Student: How does the starting design sit on its target, a host attachment protein from the Parcubacteria group?

Target: MKISKNLPQFNEEKVLLVVTGRQEADFFRAGDGEIEKIAGFKIEKPLHDDRKGRVTRRGHGQIFASGAAYEEHKEKIMQDFRREFRKTLKIVLVDFMPDKLYVYAPPYLTNEVTALFSKRAALTIKKIVKGNFYGRHPFEILEKIRVQK

Starting binder: QADAEEFRAEFEESMAALERLRDSMSLEDEREFVQSVLRRLARRYGDEPAFAEFARRIRRLLAEVEALLRQ

Folding the sequences together gives this model.
Amino acid sequence: MKISKNLPQFNEEKVLLVVTGRQEADFFRAGDGEIEKIAGFKIEKPLHDDRKGRVTRRGHGQIFASGAAYEEHKEKIMQDFRREFRKTLKIVLVDFMPDKLYVYAPPYLTNEVTALFSKRAALTIKKIVKGNFYGRHPFEILEKIRVQK
Amino acid sequence: QADAEEFRAEFEESMAALERLRDSMSLEDEREFVQSVLRRLARRYGDEPAFAEFARRIRRLLAEVEALLRQ
């Protein structure tokens, strides 16, 4: 889509914008007055019973794993997120070497997301915007990095 | 409680962004922006008690933009 004229146009630049939420990410290419989504993923939350712990038939009144099963579930979601992020980023960078990188992530995830970039890619990061901007309109995303004189 | 506060803040941020950007946007871009706000908030906060009220406000705004596009 065409970038509105009062937003960064990135003339003669190759820009990658990586917008993460809690379990999802969108990857945007921008340059020469245009922005488009080029990749994305979303880790679907299992709809299955959250009682993954053991209930023994020997009369244990204890459901050991309800807390532990929950923490294991969260850990698996984060592992899946890291795997999909690295895979998607690798695909994006095959034919698109950005001059500038902008990263958007919730405050509690910024370190985790930043660590997923290679050292070389991380050196191109121009700004890290704290917040959950996943699913926001591209103009709202671009406004957050607009430089005021 | 935290979800309701997050919802309200996210709605207000997007509406404030619209106010800052609308003079530089075409009416078609404004429509798409408003549609994207409604779609996102419905997906993320559709179960919040206050969602129906904010959705009606966004749909009214969308209807106003669409009426201007027909002129």

Tutor: All structures and outcomes here come from computation, so they are plausible but untested. The binder's first two helices lie against a target loop carrying R136 and H137 and the helix bearing F139, E140 and E143. Binder L21, M25 and F33 supply hydrophobic contact, while its E10, E13, R20 and R40 form salt bridges.

Student: The first candidate is E13I/F33W. Binder E13 pairs with the target's R136, and F33 rests against its H137 and E140. What happens?

Tutor: Predicted affinity falls, and the binder has no reliable placement. Isoleucine cannot form a salt bridge and tryptophan may be too bulky, but either could be responsible.

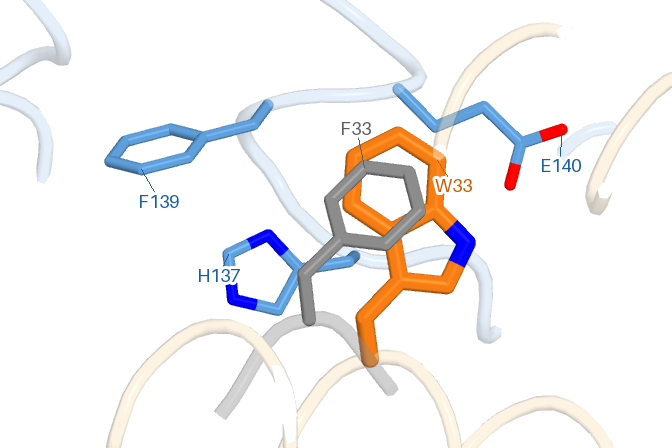
F33W beside target H137, F139 and E140, with the old side chain in gray, the new in orange and target residues in blue. These views use one predicted model apiece and draw its polar contacts as dashes; only those that persist from model to model count as bonds in the text.

Student: What about M25N/F33S? It replaces the same phenylalanine and the binder's loop methionine, which touches target F139.

Tutor: Predicted affinity falls steeply, leaving the docking uncertain. Both hydrophobic side chains become smaller and polar, which probably removes much of the packing.

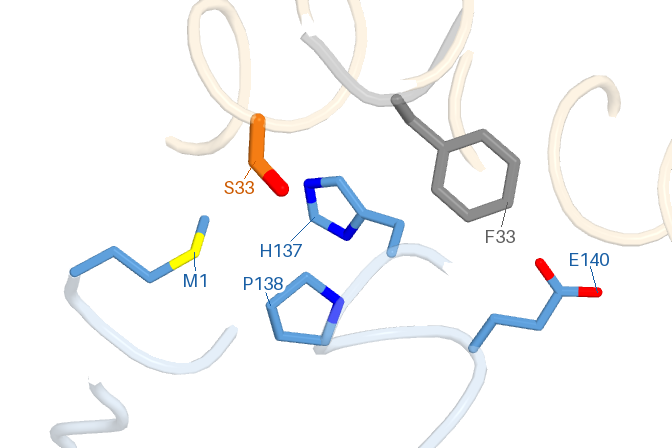
F33S, laid onto the earlier design's pose, near target M1, H137, P138 and E140.

Student: And E13D, shortening the acid that pairs with target R136?

Tutor: Predicted affinity holds about level, so the starting design remains the running best. Aspartate keeps that bridge and adds one to target K144, but sits near the target's acidic E140. Binder R44 gains a hydrogen bond, while E10 and A17 lose some packing. These effects may cancel.

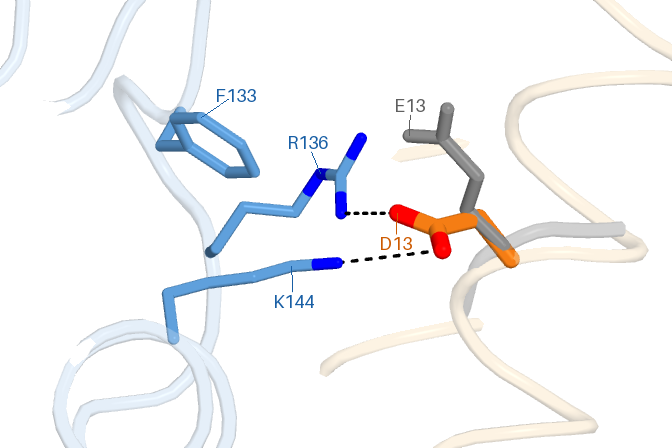
E13D with target F133, R136 and K144.

Student: In the second helix, binder S36 lies against target H137. How does S36A fare?

Tutor: Predicted affinity rises, making this the running best. Alanine keeps the H137 contact, although binder R40 loses its bridge to target E140 and E10 its packing against target R136. The contacts don't explain the gain. Alanine may help by favoring the helix and sparing a hydroxyl from burial.

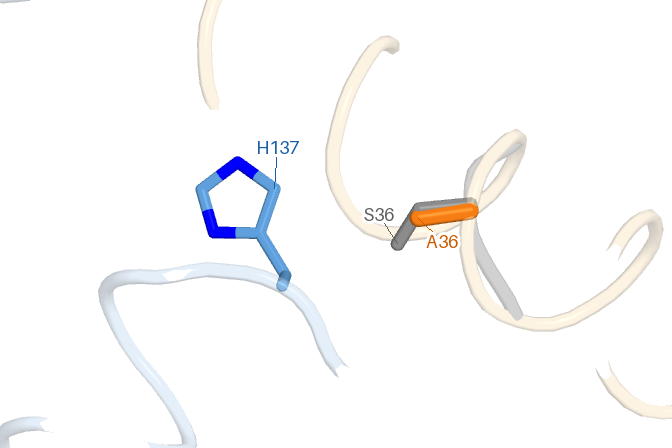
S36A next to target H137.

Student: Building on that, take E10H/R20K. Binder E10 forms a salt bridge with target R136, and R20 with target E143.

Tutor: There is a fall in predicted affinity. Lysine keeps the E143 bridge, but histidine only grazes target N132 and R136. Losing the acid is a plausible cause, though lysine may also be a poorer fit than arginine.

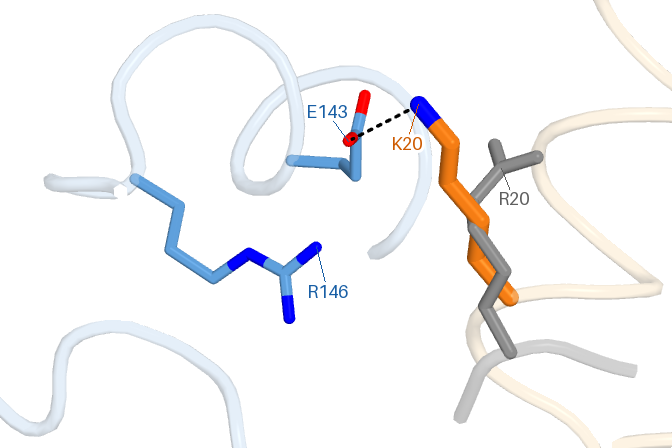
R20K with target E143 and R146.

Student: What does R20H/M25I do to the binder's bridge with target E143 and its contact with target F139?

Tutor: Predicted affinity falls sharply. Histidine hydrogen-bonds to target E143 and R146 without forming a salt bridge, isoleucine still touches F139, and binder R44 gains hydrogen bonds. The lost charge pair may be costly, or branched isoleucine may fit less well than flexible methionine.

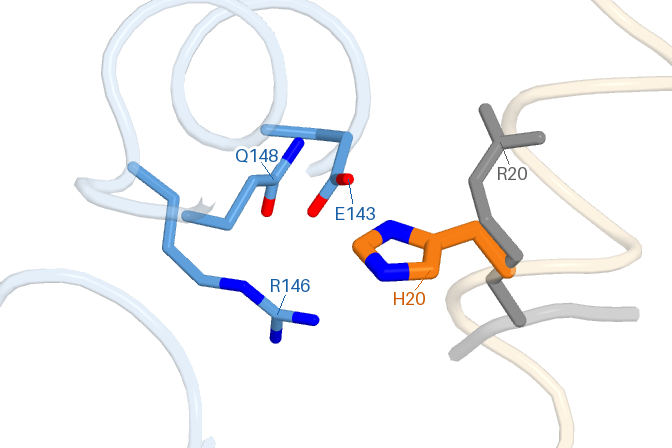
R20H among target E143, R146 and Q148.

Student: Next is L21A/E32D. Binder L21 nestles among target L7, F139 and E143, and E32 leans against target H137.

Tutor: The fall in predicted affinity is large, and no dependable arrangement emerges. Alanine would leave a gap where leucine fills a largely hydrophobic patch. That seems the likelier cause, but the shorter acid could contribute.

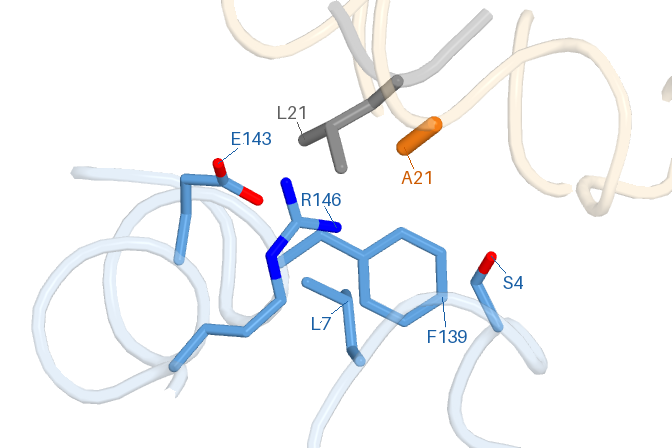
L21A facing target S4, L7, F139, E143 and R146.

Student: Binder R43 sits near another positive residue, target K42. What comes of R43H?

Tutor: Predicted affinity hardly moves, and the change is not kept. Histidine makes no lasting contact, while binder R44 hydrogen-bonds to target N132 and the Y134 backbone. The repulsion is probably mild.

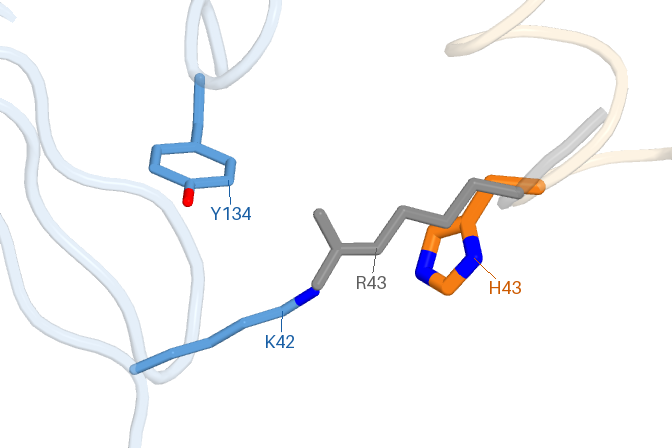
R43H near target K42 and Y134.

Student: Consider E10Y/R20I/L21M. These binder positions hold the bridges to target R136 and E143, and the leucine against target L7 and F139.

Tutor: Predicted affinity falls a long way, and the binder's position becomes unclear. Neither tyrosine nor isoleucine can complement a charge, and methionine has a different shape from leucine. Their shares of the loss can't be separated.

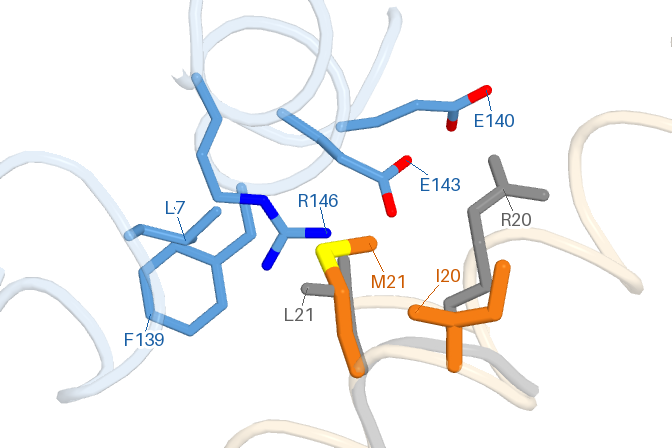
L21M and R20I, laid onto the earlier design's pose, with target L7, F139, E140, E143 and R146.

Student: How about S14Y/R20Y? Binder S14 hydrogen-bonds to target E140, and R20 pairs with target E143.

Tutor: This brings a steep fall in predicted affinity, with no trustworthy docking. A large ring may not fit where serine sits, and tyrosine at position 20 gives up the charge suited to E143.

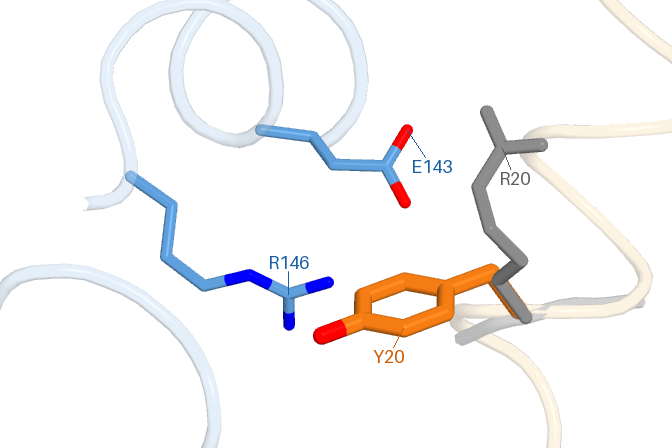
R20Y, laid onto the earlier design's pose, beside target E143 and R146.

Student: Then E13H/D29M/F33L? Binder E13 bridges to target R136, D29 touches target F139, and F33 meets target H137 and E140.

Tutor: Predicted affinity falls heavily, and the modelled complex is uncertain. The lost acid at 13, the lost ring at 33 or the longer side chain at 29 could each be to blame.

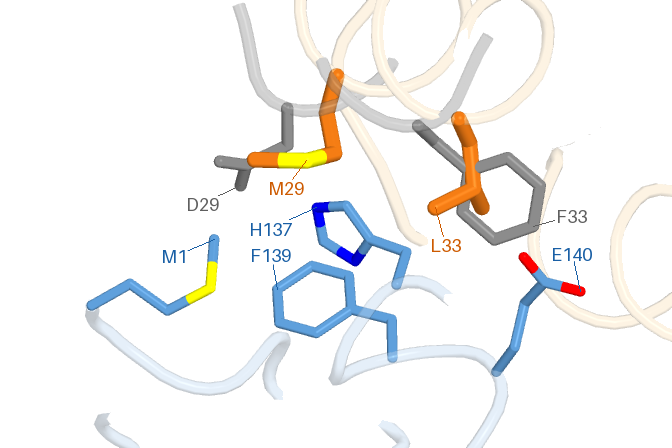
F33L and D29M with target M1, H137, F139 and E140.

Student: What if M25Y alone replaces the binder methionine against target F139?

Tutor: Predicted affinity falls sharply, and the binder finds no convincing seat. Here one change accounts for it. A rigid ring probably cannot fit the space that methionine bends into, which also makes position 25 a suspect in the earlier pairs.

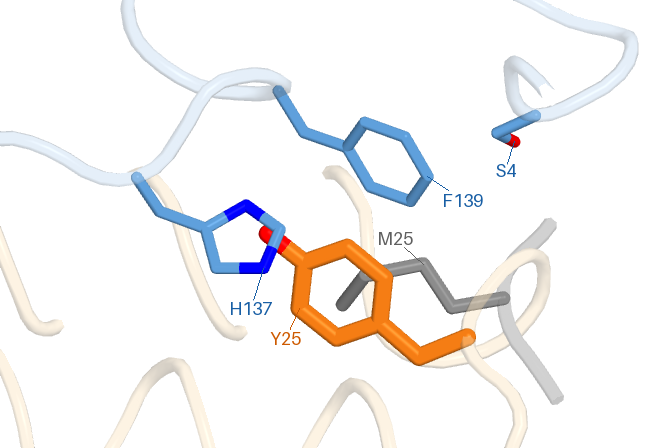
M25Y near target S4, H137 and F139.

Student: Now E32S/R40T. Binder E32 lies against target H137, and R40 against target G135 and the similarly charged R136.

Tutor: Predicted affinity rises, and both changes join S36A in the running best. Serine hydrogen-bonds to H137, threonine to the G135 backbone, and binder R43 now rests against target Y134. Short hydroxyl side chains seem to suit this loop, and removing the arginine may ease repulsion, but neither change can be credited alone.

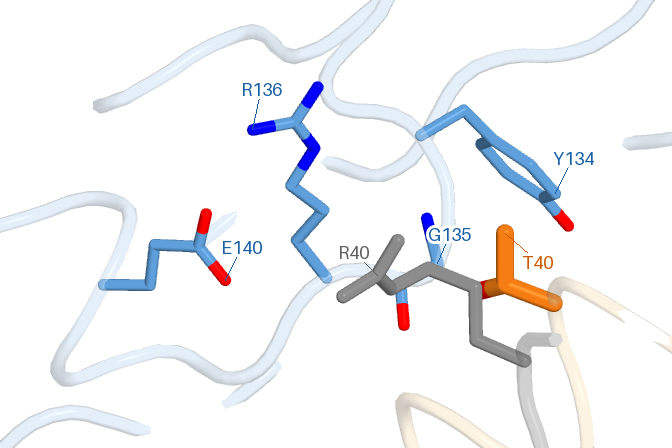
R40T with target Y134, G135, R136 and E140.

Student: Neither binder Q1 nor S26 keeps in touch with the target. What does Q1S/S26T do?

Tutor: It leaves predicted affinity essentially unchanged, and the running best stands. The new residues also stay clear of the target, probably why these mild swaps matter so little.

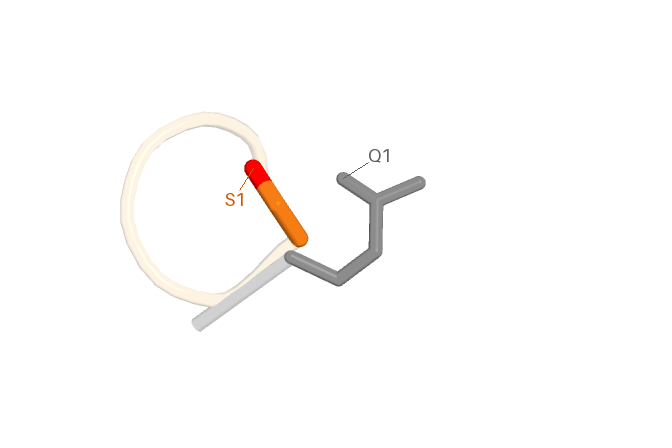
Q1S, with no target residue close enough to be drawn.

Student: And E13Q/A17E? Binder E13 pairs with target R136, while A17 sits against target E140.

Tutor: Predicted affinity falls markedly, with no settled placement. Glutamine gives up the salt bridge, and glutamate at 17 would put a longer, negative side chain against an acid. Either could disrupt the interface.

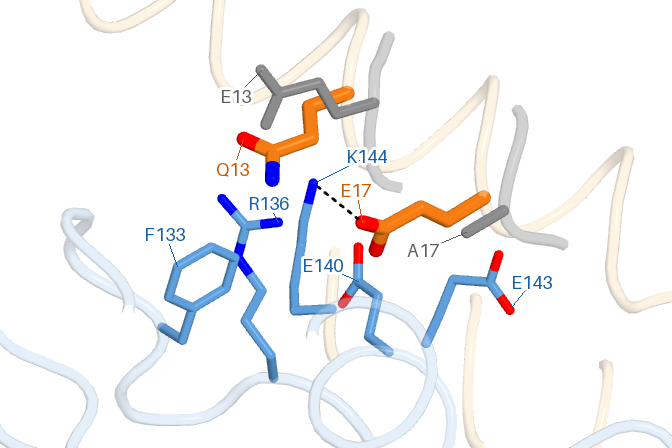
A17E and E13Q with target F133, R136, E140, E143 and K144.

Student: Take F7L/S24G/E64R. Binder F7 and E64 have no regular target contact, while S24 hydrogen-bonds to target S4 and touches target N6.

Tutor: Predicted affinity rises, so all three enter the running best. Glycine keeps only the backbone hydrogen bond to S4, and the other two remain off the interface. Binder E10 regains a bridge to target R136, and R44 bonds to the target's Y134 backbone, though it also nears the positive R136. Glycine at the helix end may let the binder settle differently, but the distant changes could matter too.

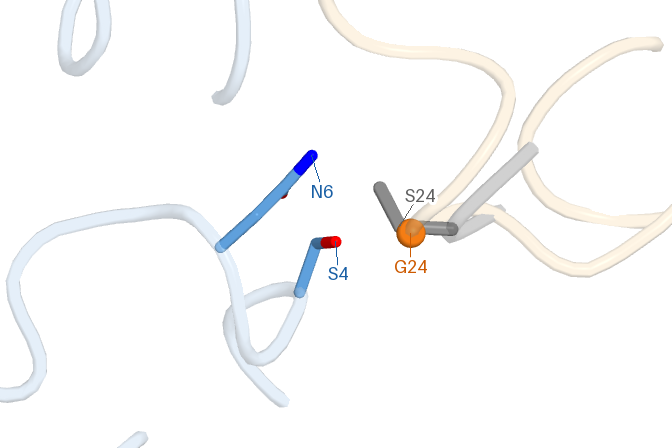
S24G beside target S4 and N6.

Student: What about S14G/R43Y? Binder S14 hydrogen-bonds to target E140, and R43 lies near target K42.

Tutor: Predicted affinity stays about where it is, and neither change is kept. Glycine loses the hydrogen bond, while tyrosine bonds to target E24 and lies against it, K42 and Y134. A loss may offset a gain, or both may be minor.

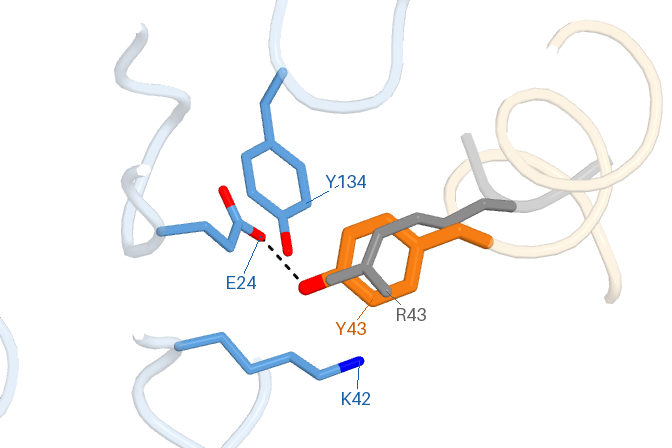
R43Y with target E24, K42 and Y134.

Student: Which design comes out best overall?

Tutor: The one carrying F7L/S24G/E32S/S36A/R40T/E64R. Its predicted affinity is far above the starting design's, and its interface is modelled with confidence.

Final binder: QADAEELRAEFEESMAALERLRDGMSLEDERSFVQAVLRTLARRYGDEPAFAEFARRIRRLLARVEALLRQ

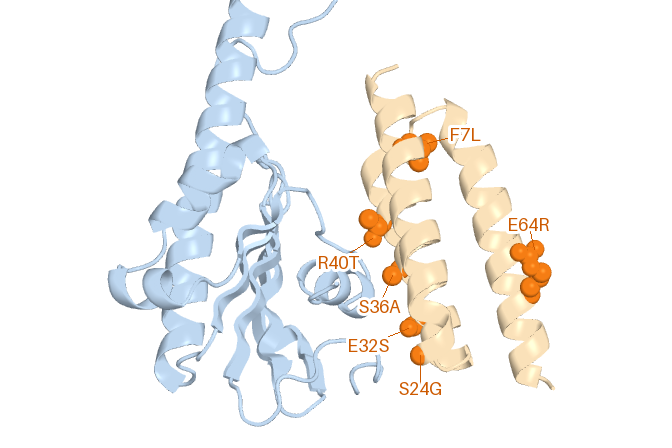
The whole final complex, with the target in pale blue, the binder in pale orange and side chains that differ from the start as orange spheres.

Student: So what does this target want from a binder?

Tutor: The predictions favor a closely fitted hydrophobic center: binder L21 and M25 against target F139, and F33 against target H137 and E140. Around it they favor complementary charges, with acids at binder 10 and 13 for target R136 and a positive residue at 20, arginine in the best design, for target E143. Either aspartate or glutamate serves at 13.

They also favor small side chains where the binder runs close: A17 by target E140, A36 by target H137, and S32 and T40 offering hydrogen bonds to the target's loop. Position 43 appears tolerant.

They disfavor tyrosine at 25 and, less certainly, shrinking L21, replacing F33, dropping the charge pairs at 10, 13 or 20, or putting bulk at 14 or an acid at 17. Those less certain warnings all rest on candidates with several changes at once.